# Editing a nanobody against CutA

The target is the divalent-cation tolerance protein CutA from Alphaproteobacteria.

Target sequence: MRKKDNSYILVYVTTDSEIEAIKLTKLVLNNKLAACSNIINGSKSFYWWNNEINESKECIIFFKTNLKNEEKLIEKVIKNHSYDNPCVISIPILKGNETFLSWIDKETKLN

Starting nanobody, numbered sequentially along the chain: EVQLVESGGGVVQPGGSLRLSCVASRIIVSKRAMAWYRQTPGNQRDWLATIKSNGKLLYADSVKGRFTVSRDNAKNTVYLQMNSLRPEDTALYYCRDRRGGYWGQGTLVTVSS

Predicted complex (target, then binder):
């Protein structure tokens, strides 16, 4: 997947609680690193841990932002995430309505 | 098999303090993110505090400034110091490594006059 200078992205994050997801959302939005987030509660997660497949419930966060904020957003979330190795990954937005994408740029300007 | 045993709960008056302990076996608490949760009847377990393997501390807003997570590596134990306790802190308290799969029985904290 190629990145463009004016590209837009989703940043996908998982947490083990809605409380943490809200805390990370407020942190990211207050620092103008994303325009908005969606929190999806009740995700069923499966992963290897201690040589077993573990199951847990997690929350998913989707941050909507532009590419120029990608690295700062990822770094801020990792620093403040309660997992030692959290999932914080970028998903490119190939196309979207221009007024919404312009709104992302407007809401991520620092002043 | 990893085991985490919580203790130190009890009955305390509002404004009081308690220190919870979590003794671990078959994991090294200093090499993992360790966390405290609480649960009231009919609700999901709520995350409260984490001590990461690098020593960084994270707290839920509801307990920040009142609760302190720490660890004693020699005893392979994680602690939750709870100060300025309120009736809404009444819950069953659990510790867990952040990615572990099992919940123990927890330790009950009751805050009432």
């Amino acid at each position: 997947m190629r990145k463009k200078d004016n590209s837009y992205i989703l940043v996908y994050v998982t947490t083990d609680s809605e409380i943490e997801a809200i805390k990370l959302t407020k942190l990211v939005l207050n620092n103008k690193l994303a325009a908005c987030s969606n929190i999806i509660n009740g995700s069923k997660s499966f992963y290897w841990w201690n040589n077993e497949i573990n199951e847990s419930k997690e929350c998913i966060i989707f941050f909507k932002t532009n590419l120029k904020n990608e690295e700062k957003l990822i770094e801020k979330v990792i620093k403040n995430h309660s997992y030692d190795n959290p999932c914080v990954i970028s998903i490119p937005i190939l196309k979207g309505n221009e007024t919404f994408l312009s709104w992302i740029d407007k809401e991520t300007k620092l002043n | 098999e990893v085991q985490l045993v919580e203790s130190g709960g009890g009955v305390v008056q509002p404004g009081g303090s308690l220190r919870l302990s979590c003794v671990a076996s078959r994991i090294i608490v200093s090499k993992r993110a360790m966390a405290w949760y609480r649960q009231t009847p009919g609700n999901q377990r709520d995350w409260l505090a984490t001590i990461k393997s690098n020593g960084k501390l994270l707290y839920a807003d509801s307990v920040k400034g009142r609760f302190t997570v720490s660890r004693d590596n020699a005893k392979n134990t994680v602690y939750l110091q709870m100060n300025s306790l309120r009736p809404e802190d009444t819950a069953l308290y659990y510790c867990r490594d952040r990615r572990g799969g099992y919940w123990g029985q927890g330790t009950l904290v009751t805050v009432s006059s």

None of these binders has been made or tested, and all structures and effects on binding are predictions.

1. Is this binder improved by Arg32Leu? It appears not; predicted binding is about the same. In the binder's CDR1 loop, Arg32 rests against the target's Trp49, and leucine does likewise, suggesting that this contact needs no positive charge. The starting sequence remains the working design.

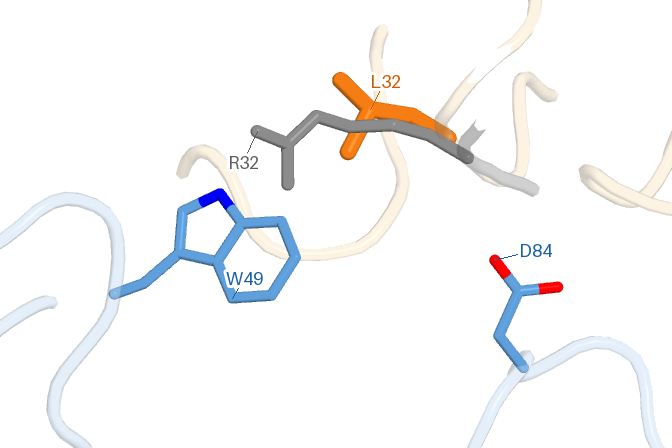
Arg32Leu beside the target's Trp49 and Asp84, with the old side chain gray, the new one orange and target residues blue. These views use one predicted model apiece and draw its polar contacts as dashes; the text counts only contacts that most of the models share.

2. Were the binder to carry Thr50Ser, Asp97Ala and Gly101Thr, how would it fare? Likely on par with the working design, which stays. Ser50 in CDR2 gives up most of threonine's contact with the target's Ser82. In CDR3, Ala97 still lies against the target's Trp49 but loses aspartate's hydrogen bond, while Thr101 adds a bond to the target's Asn54. Losses and gains may cancel.

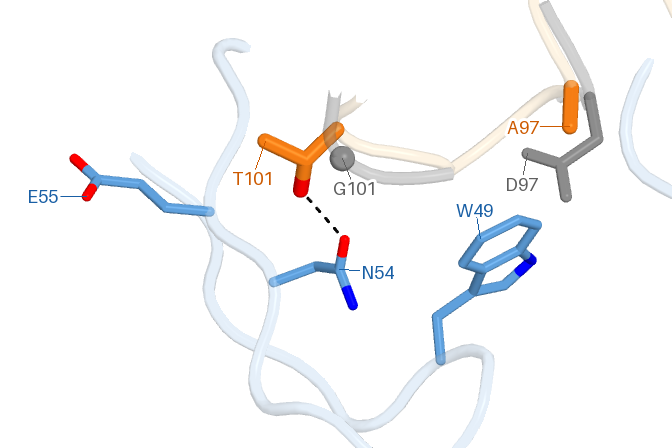
Gly101Thr and Asp97Ala with the target's Trp49, Asn54 and Glu55.

3. What effect does Lys56Asn have on affinity? None is discernible in the prediction. Lys56 in CDR2 leans on the target's Lys79, whereas the shorter asparagine makes no lasting contact. That contact seems to contribute little, and the edit is not kept.

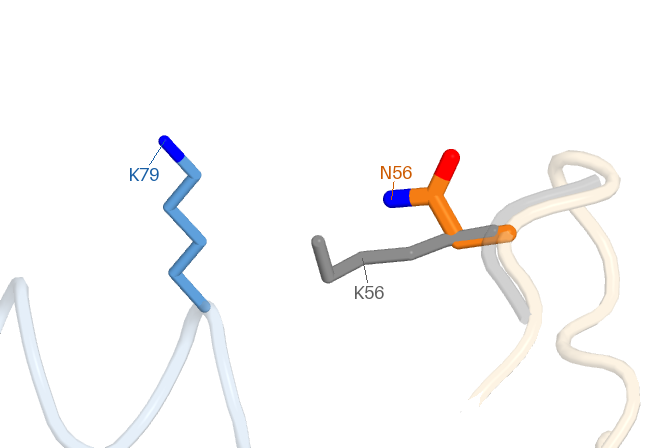
Lys56Asn near the target's Lys79.

4. Is Arg99Asn a good or a bad idea for binding? A bad one; predicted binding drops. Arg99 in CDR3 lies against the target's Trp49 and Tyr83, forms a salt bridge with its Glu58 and hydrogen-bonds through the backbone to its Tyr47. With asparagine, the binder cannot be placed reliably. A short, neutral side chain probably cannot replace arginine's reach across these rings, so Arg99 stays.

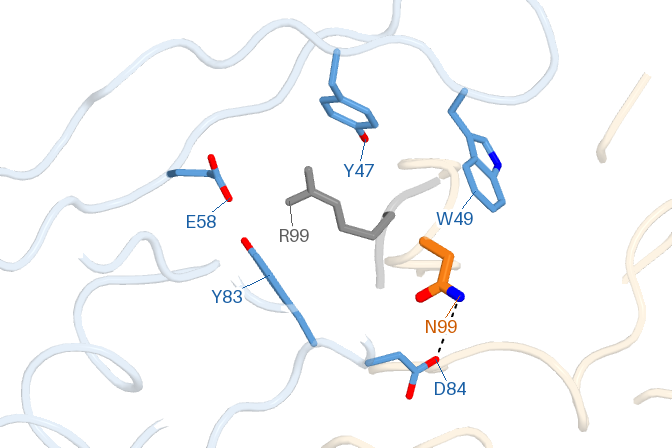
Arg99Asn among the target's Tyr47, Trp49, Glu58 and Tyr83.

5. Does Arg32Asn improve the binder? It appears not; computed binding hardly changes. Asparagine leaves the target's Trp49 and only grazes its Asp84. Contact between position 32 and the tryptophan therefore looks dispensable, and the working design is unchanged.

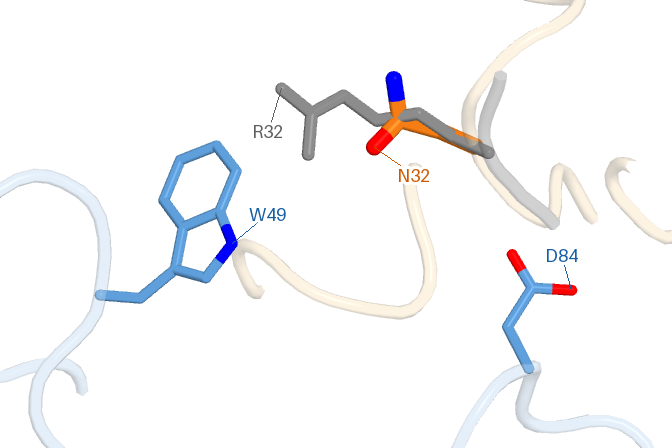
Arg32Asn with the target's Trp49 and Asp84.

6. How would a binder with Ser53Ile, Leu58Val and Asp97Tyr fare? Likely worse than the working design, so the edits are dropped. In CDR2, Ser53 hydrogen-bonds to the target's Asp84 through both backbone and side chain, and Leu58 covers the target's Asn80, His81 and Ser82. Isoleucine has no hydroxyl, valine has less reach, and tyrosine puts a large ring where Asp97 meets the target's Trp49. No dependable pose emerges, and any of the three could be responsible.

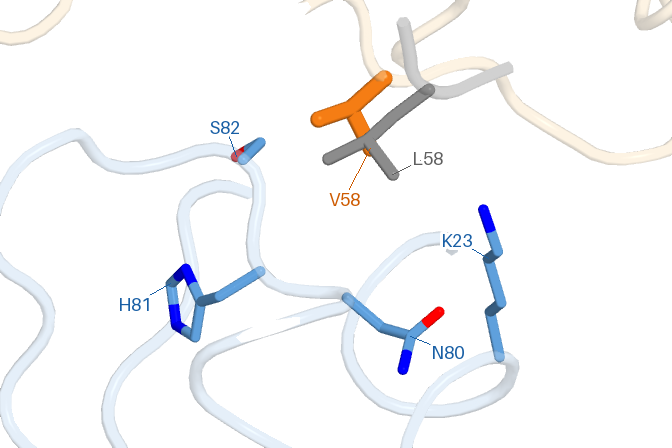
Leu58Val near the target's Lys23, Asn80, His81 and Ser82.

7. How do Lys52Ile, Tyr59Phe and Arg99Lys affect affinity? Predicted affinity falls sharply, and the set is discarded. Lys52 in CDR2 hydrogen-bonds to the backbone of the target's His81, which an isoleucine side chain cannot do. Lys99 keeps the charge but lacks arginine's flat guanidinium group, well suited to aromatic neighbors. Tyr59, also in CDR2, only brushes the target's Lys23. The variant's placement is uncertain, and the edits cannot be judged separately.

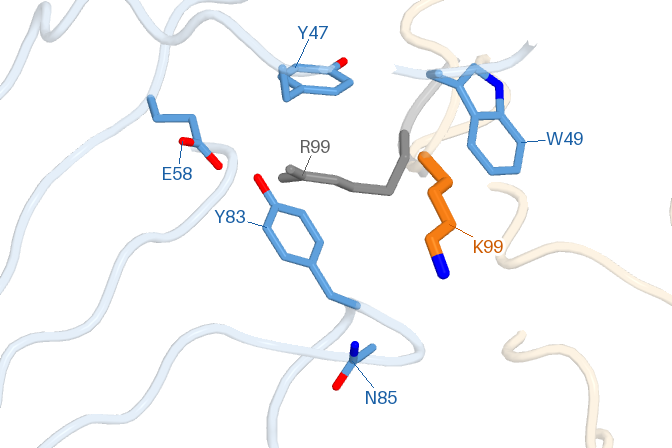
Arg99Lys with the target's Tyr47, Trp49, Glu58 and Tyr83.

8. Are Ala33Phe, Tyr59Phe and Arg98Tyr a good idea? Apparently not; modelled binding drops steeply, with no trustworthy pose. The backbone of Ala33 in CDR1 bonds to the target's Asp84, where a phenyl ring may not fit. Arg98 in CDR3 forms salt bridges with the target's Asp16 and Glu20, bonds to its Ser82 and lies against its Tyr83. Tyrosine cannot form those salt bridges, though the loss cannot be pinned on that edit alone. None is kept.

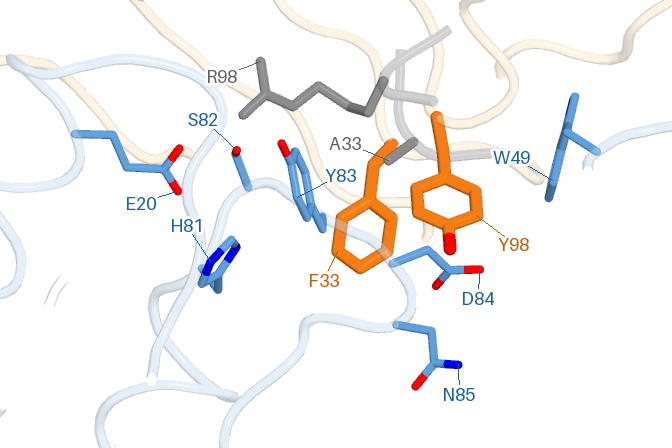
Arg98Tyr and Ala33Phe near the target's Glu20, Trp49 and His81 to Asn85.

9. Is the binder improved by Ala33Asn, Arg96Phe and Arg98Met? It appears not; predicted binding is much worse. Position 33 again grows beside the target's Asp84, and methionine offers length without the hydrogen bonding of Arg98. Arg96 in CDR3 has only a glancing contact with the target's Tyr47. Without a credible pose the cause stays open, and the working design stands.

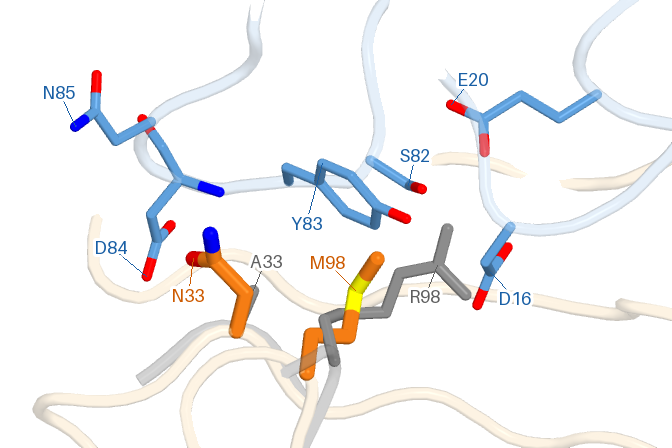
Arg98Met and Ala33Asn laid onto the earlier design's pose, near the target's Asp16, Glu20, Tyr83 and Asp84.

10. Were the binder to carry Lys52Thr, Ser53Arg and Gly100Ser, how would it do? Likely far worse, so these are set aside. Threonine may be too short to reach the backbone of the target's His81 as Lys52 does. Arginine complements the charge of the target's Asp84 but may be too bulky for serine's place. Gly100 in CDR3 skims the target's Tyr47, Trp49 and Asn54. The binder finds no settled position, so these explanations remain guesses.

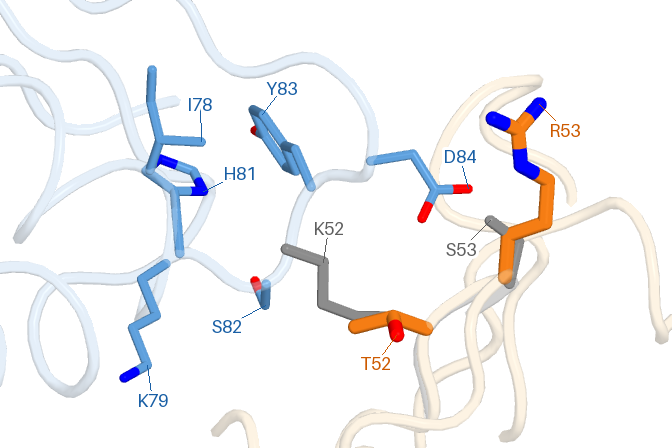
Lys52Thr and Ser53Arg laid onto the earlier design's pose, beside the target's Ile78, Lys79 and His81 to Asp84.

11. What does Arg32Ser do to affinity? Predicted affinity increases, and this becomes the working design. Serine leaves the target's Trp49 and just brushes its Asp84. The binder's Ile27 now meets Trp49 and its Lys52 settles against the target's Ser82, while Ala33 loses its backbone bond to Asp84. Asparagine made a similar contact without benefit, so serine's own contacts do not explain the gain; the adjustments around it may.

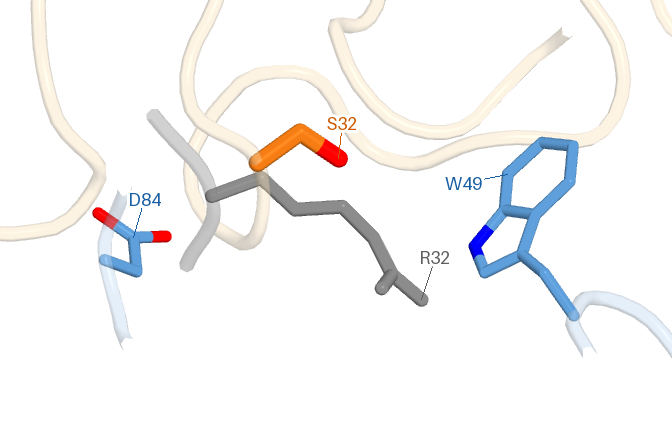
Arg32Ser with the target's Trp49 and Asp84.

12. Lys31Arg, Leu58Tyr and Gly101Arg: good or bad for binding? Bad; predicted binding falls a long way, and the edits are left behind. Lys31 in CDR1 barely reaches the target's Asp84, and Gly101 sits at the fringe of its Asn54 and Glu55. Leu58 fits against the target's Asn80 to Ser82. All three replacements are larger, so crowding is plausible, but no reliable pose shows where.

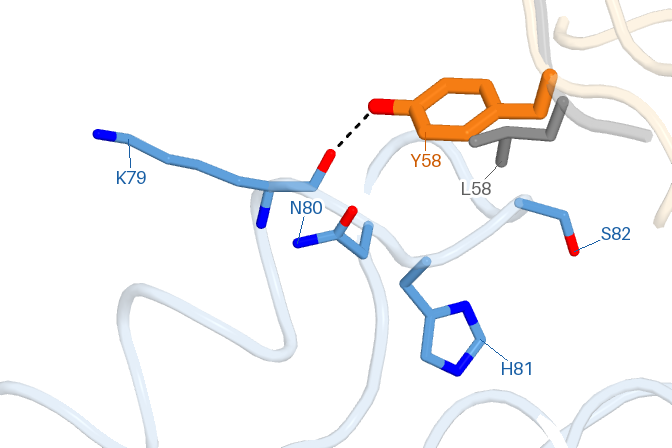
Leu58Tyr beside the target's Lys79 to Ser82.

13. Do Tyr59Asn, Arg96Phe and Gly101Lys improve the binder? It appears not; computed binding worsens greatly, and none is retained. In the current working design Arg96 forms a salt bridge with the target's Asp16, which phenylalanine cannot supply. Tyr59 and Gly101 make only faint contacts, although replacing glycine could restrict the loop's shape. The complex is too uncertain to separate these effects.

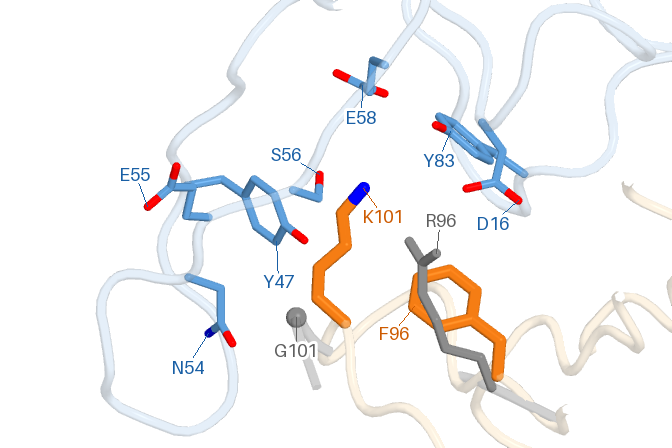
Gly101Lys and Arg96Phe laid onto the earlier design's pose, near the target's Asp16, Tyr47, Asn54 and Glu55.

14. How would the binder fare with Arg98Leu, Gly100Leu and Tyr102Trp? Likely worse than the working design, which is kept. Arg98 now hydrogen-bonds to the target's Tyr47 and Tyr83 and pairs with its Glu58. Leucine lies against the target's Asp16, Ser82 and Tyr83 without those polar bonds. Leu100 gains contact with the target's Trp49 and a backbone bond to its Tyr47, while Trp102 in CDR3 loses tyrosine's faint touch on the target's Glu52. The added nonpolar contact may not repay the lost polar interactions.

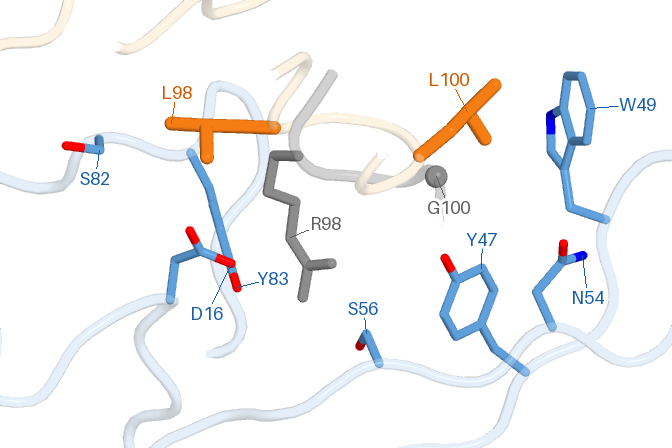
Arg98Leu and Gly100Leu with the target's Asp16, Tyr47, Trp49, Ser82 and Tyr83.

15. What is the effect of Ile28Asp, Ser32Leu and Arg98Asn on affinity? Predicted affinity rises substantially, and all three enter the working design. Asn98 gives up arginine's salt bridge but hydrogen-bonds to the backbone and side chain of the target's Ser82 while staying against its Tyr83. The binder's Asp97 gains a bond to the target's Trp49, and Arg99 adds contact with the target's Tyr47. Leu32 only skims Trp49 and Asp84 on the target, and position 28 in CDR1 has no stable contact before or after. A compact amide plausibly suits this polar loop, but no variant isolates Asn98.

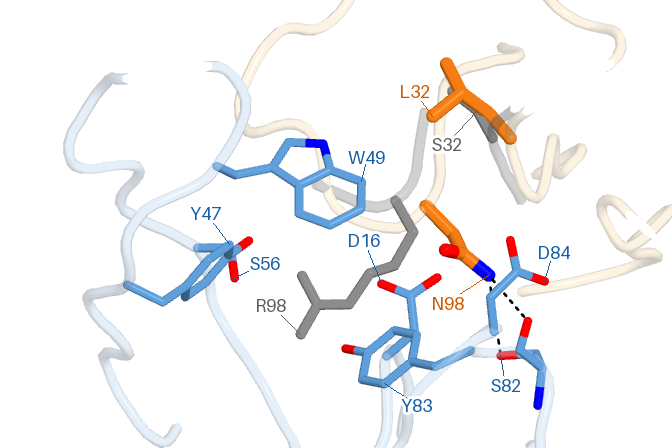
Arg98Asn and Ser32Leu with the target's Trp49, Ser82, Tyr83 and Asp84.

16. Is Arg99Asn a good or a bad idea in this new setting? A bad one; expected binding drops sharply. Arginine spans the target's Tyr47, Trp49 and Tyr83, whereas asparagine retains only Trp49. The binder's Asp97 also loses its hold on that tryptophan. Together with step 4, this suggests that arginine's coverage of the aromatic cluster anchors CDR3. Arg99 stays.

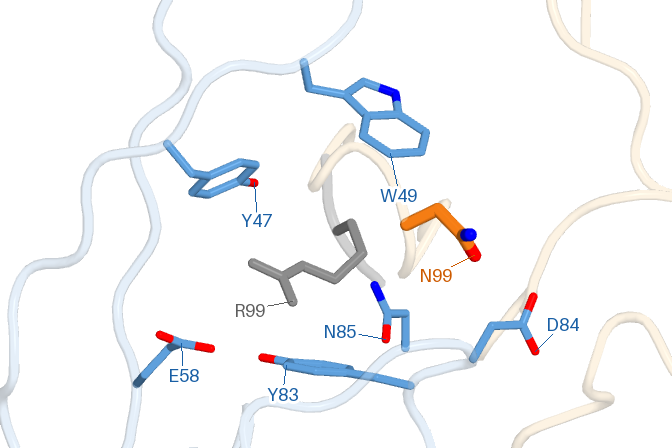
Arg99Asn near the target's Tyr47, Trp49, Glu58 and Tyr83.

17. Is the binder improved by Leu32Asn, Lys56Asn and Arg99Gln? It appears not; predicted binding is far weaker, and the set is dropped. Asn32 keeps leucine's faint contacts, and Asn56 loses lysine's bond to the backbone of the target's Lys79. Gln99 still meets the target's Trp49 and bonds to the backbone of its Asp84 and Asn85, but leaves Tyr47 and Tyr83. Asparagine at 32 or 56 was neutral in the starting design, so position 99 is the likeliest cause.

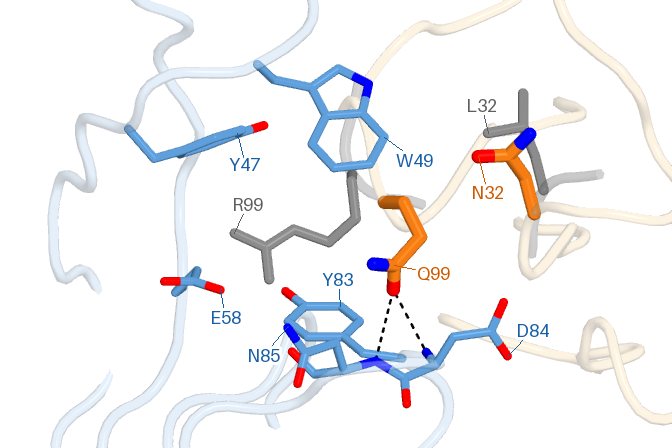
Arg99Gln and Leu32Asn with the target's Tyr47, Trp49, Tyr83, Asp84 and Asn85.

18. Were the binder to carry Leu57Ile, Leu58Ile and Tyr59Lys, how would it fare? Likely better, and these CDR2 edits join the working design. Position 57 stays clear of the target. Ile58 keeps leucine's contact with the target's Asn80 but not its Ser82, and Lys59, like tyrosine, hardly meets the target's Lys23. The binder's framework Lys64 is no longer close to Lys23, which may ease repulsion, and the backbone bond to the target's Asn54 passes from Gly101 to Arg99. The edited residues' own contacts do not account for the gain.

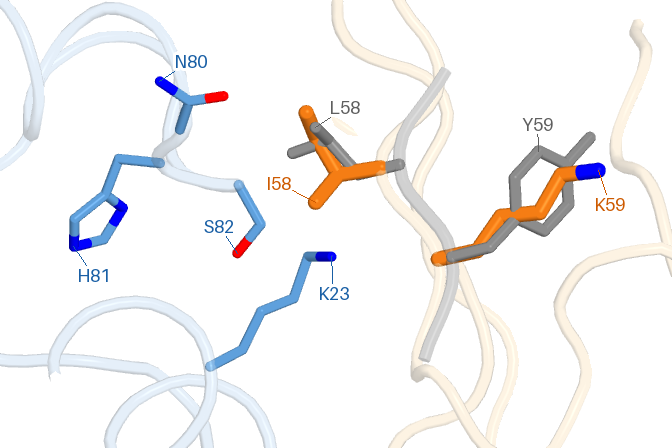
Leu58Ile and Tyr59Lys near the target's Lys23 and Asn80 to Ser82.

19. How does Ala33Thr affect affinity? Predicted affinity decreases sharply, so alanine stays. Ala33 again has its backbone bond to the target's Asp84, and threonine trades this for a side-chain bond. The binder's Ser53 loses its own backbone bond to Asp84, and Lys52 lifts off the target's Ser82. A larger side chain seems to disturb this close fit, consistent with the sets containing Phe33 and Asn33.

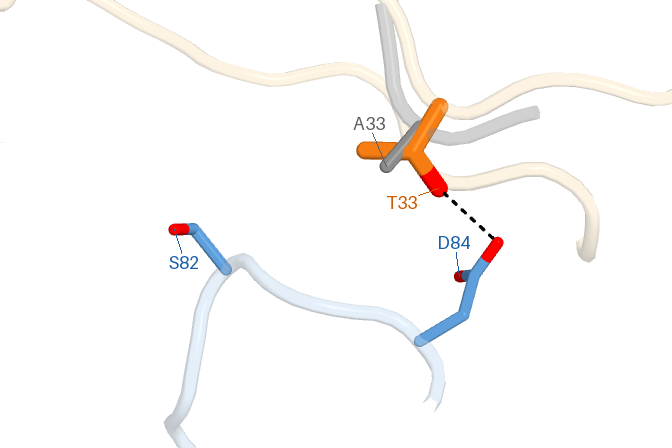
Ala33Thr beside the target's Ser82 and Asp84.

The best design overall comes from step 18 and is predicted to bind far better than the start, with a confidently modelled interface. It carries Ile28Asp, Arg32Leu, Leu57Ile, Leu58Ile, Tyr59Lys and Arg98Asn.

Final sequence: EVQLVESGGGVVQPGGSLRLSCVASRIDVSKLAMAWYRQTPGNQRDWLATIKSNGKIIKADSVKGRFTVSRDNAKNTVYLQMNSLRPEDTALYYCRDNRGGYWGQGTLVTVSS

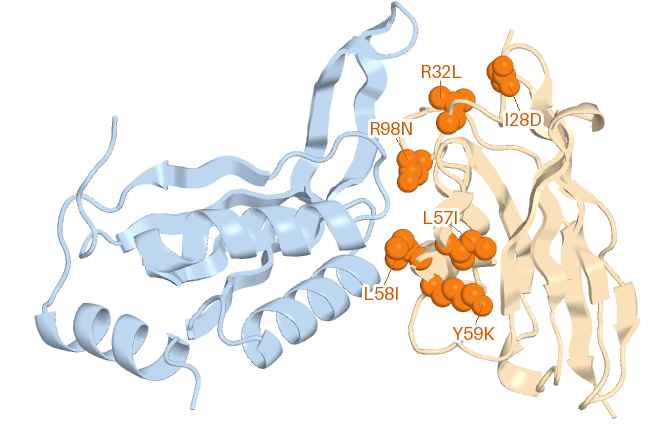
The whole final complex, with the target pale blue, the binder pale orange and side chains that differ from the start as orange spheres.

The predictions favor a binder that holds both the target's aromatic cluster of Tyr47, Trp49 and Tyr83 and its loop from His81 to Asp84. For the cluster, they favor arginine at binder position 99, which also pairs with the target's Glu58, with Asp97 beside Trp49. For the loop, they favor a small Ala33 and hydrogen-bonding side chains at Lys52, Ser53 and Asn98, although those three were changed only alongside other edits.

Around this core, the binder's Tyr37 and Arg96 engage the target's Asp16, its Trp47 covers the target's Ile19 and Glu20, and its Asp61 pairs with the target's Lys23. Of these, only Arg96 was varied. Leucine or isoleucine suits binder position 58, while positions 32 and 56 look tolerant.

The predictions argue most clearly against shortening Arg99 or enlarging Ala33. More tentatively, they disfavor nonpolar or aromatic side chains at 98, replacing Lys52, and bulk at 53, 58 or 101.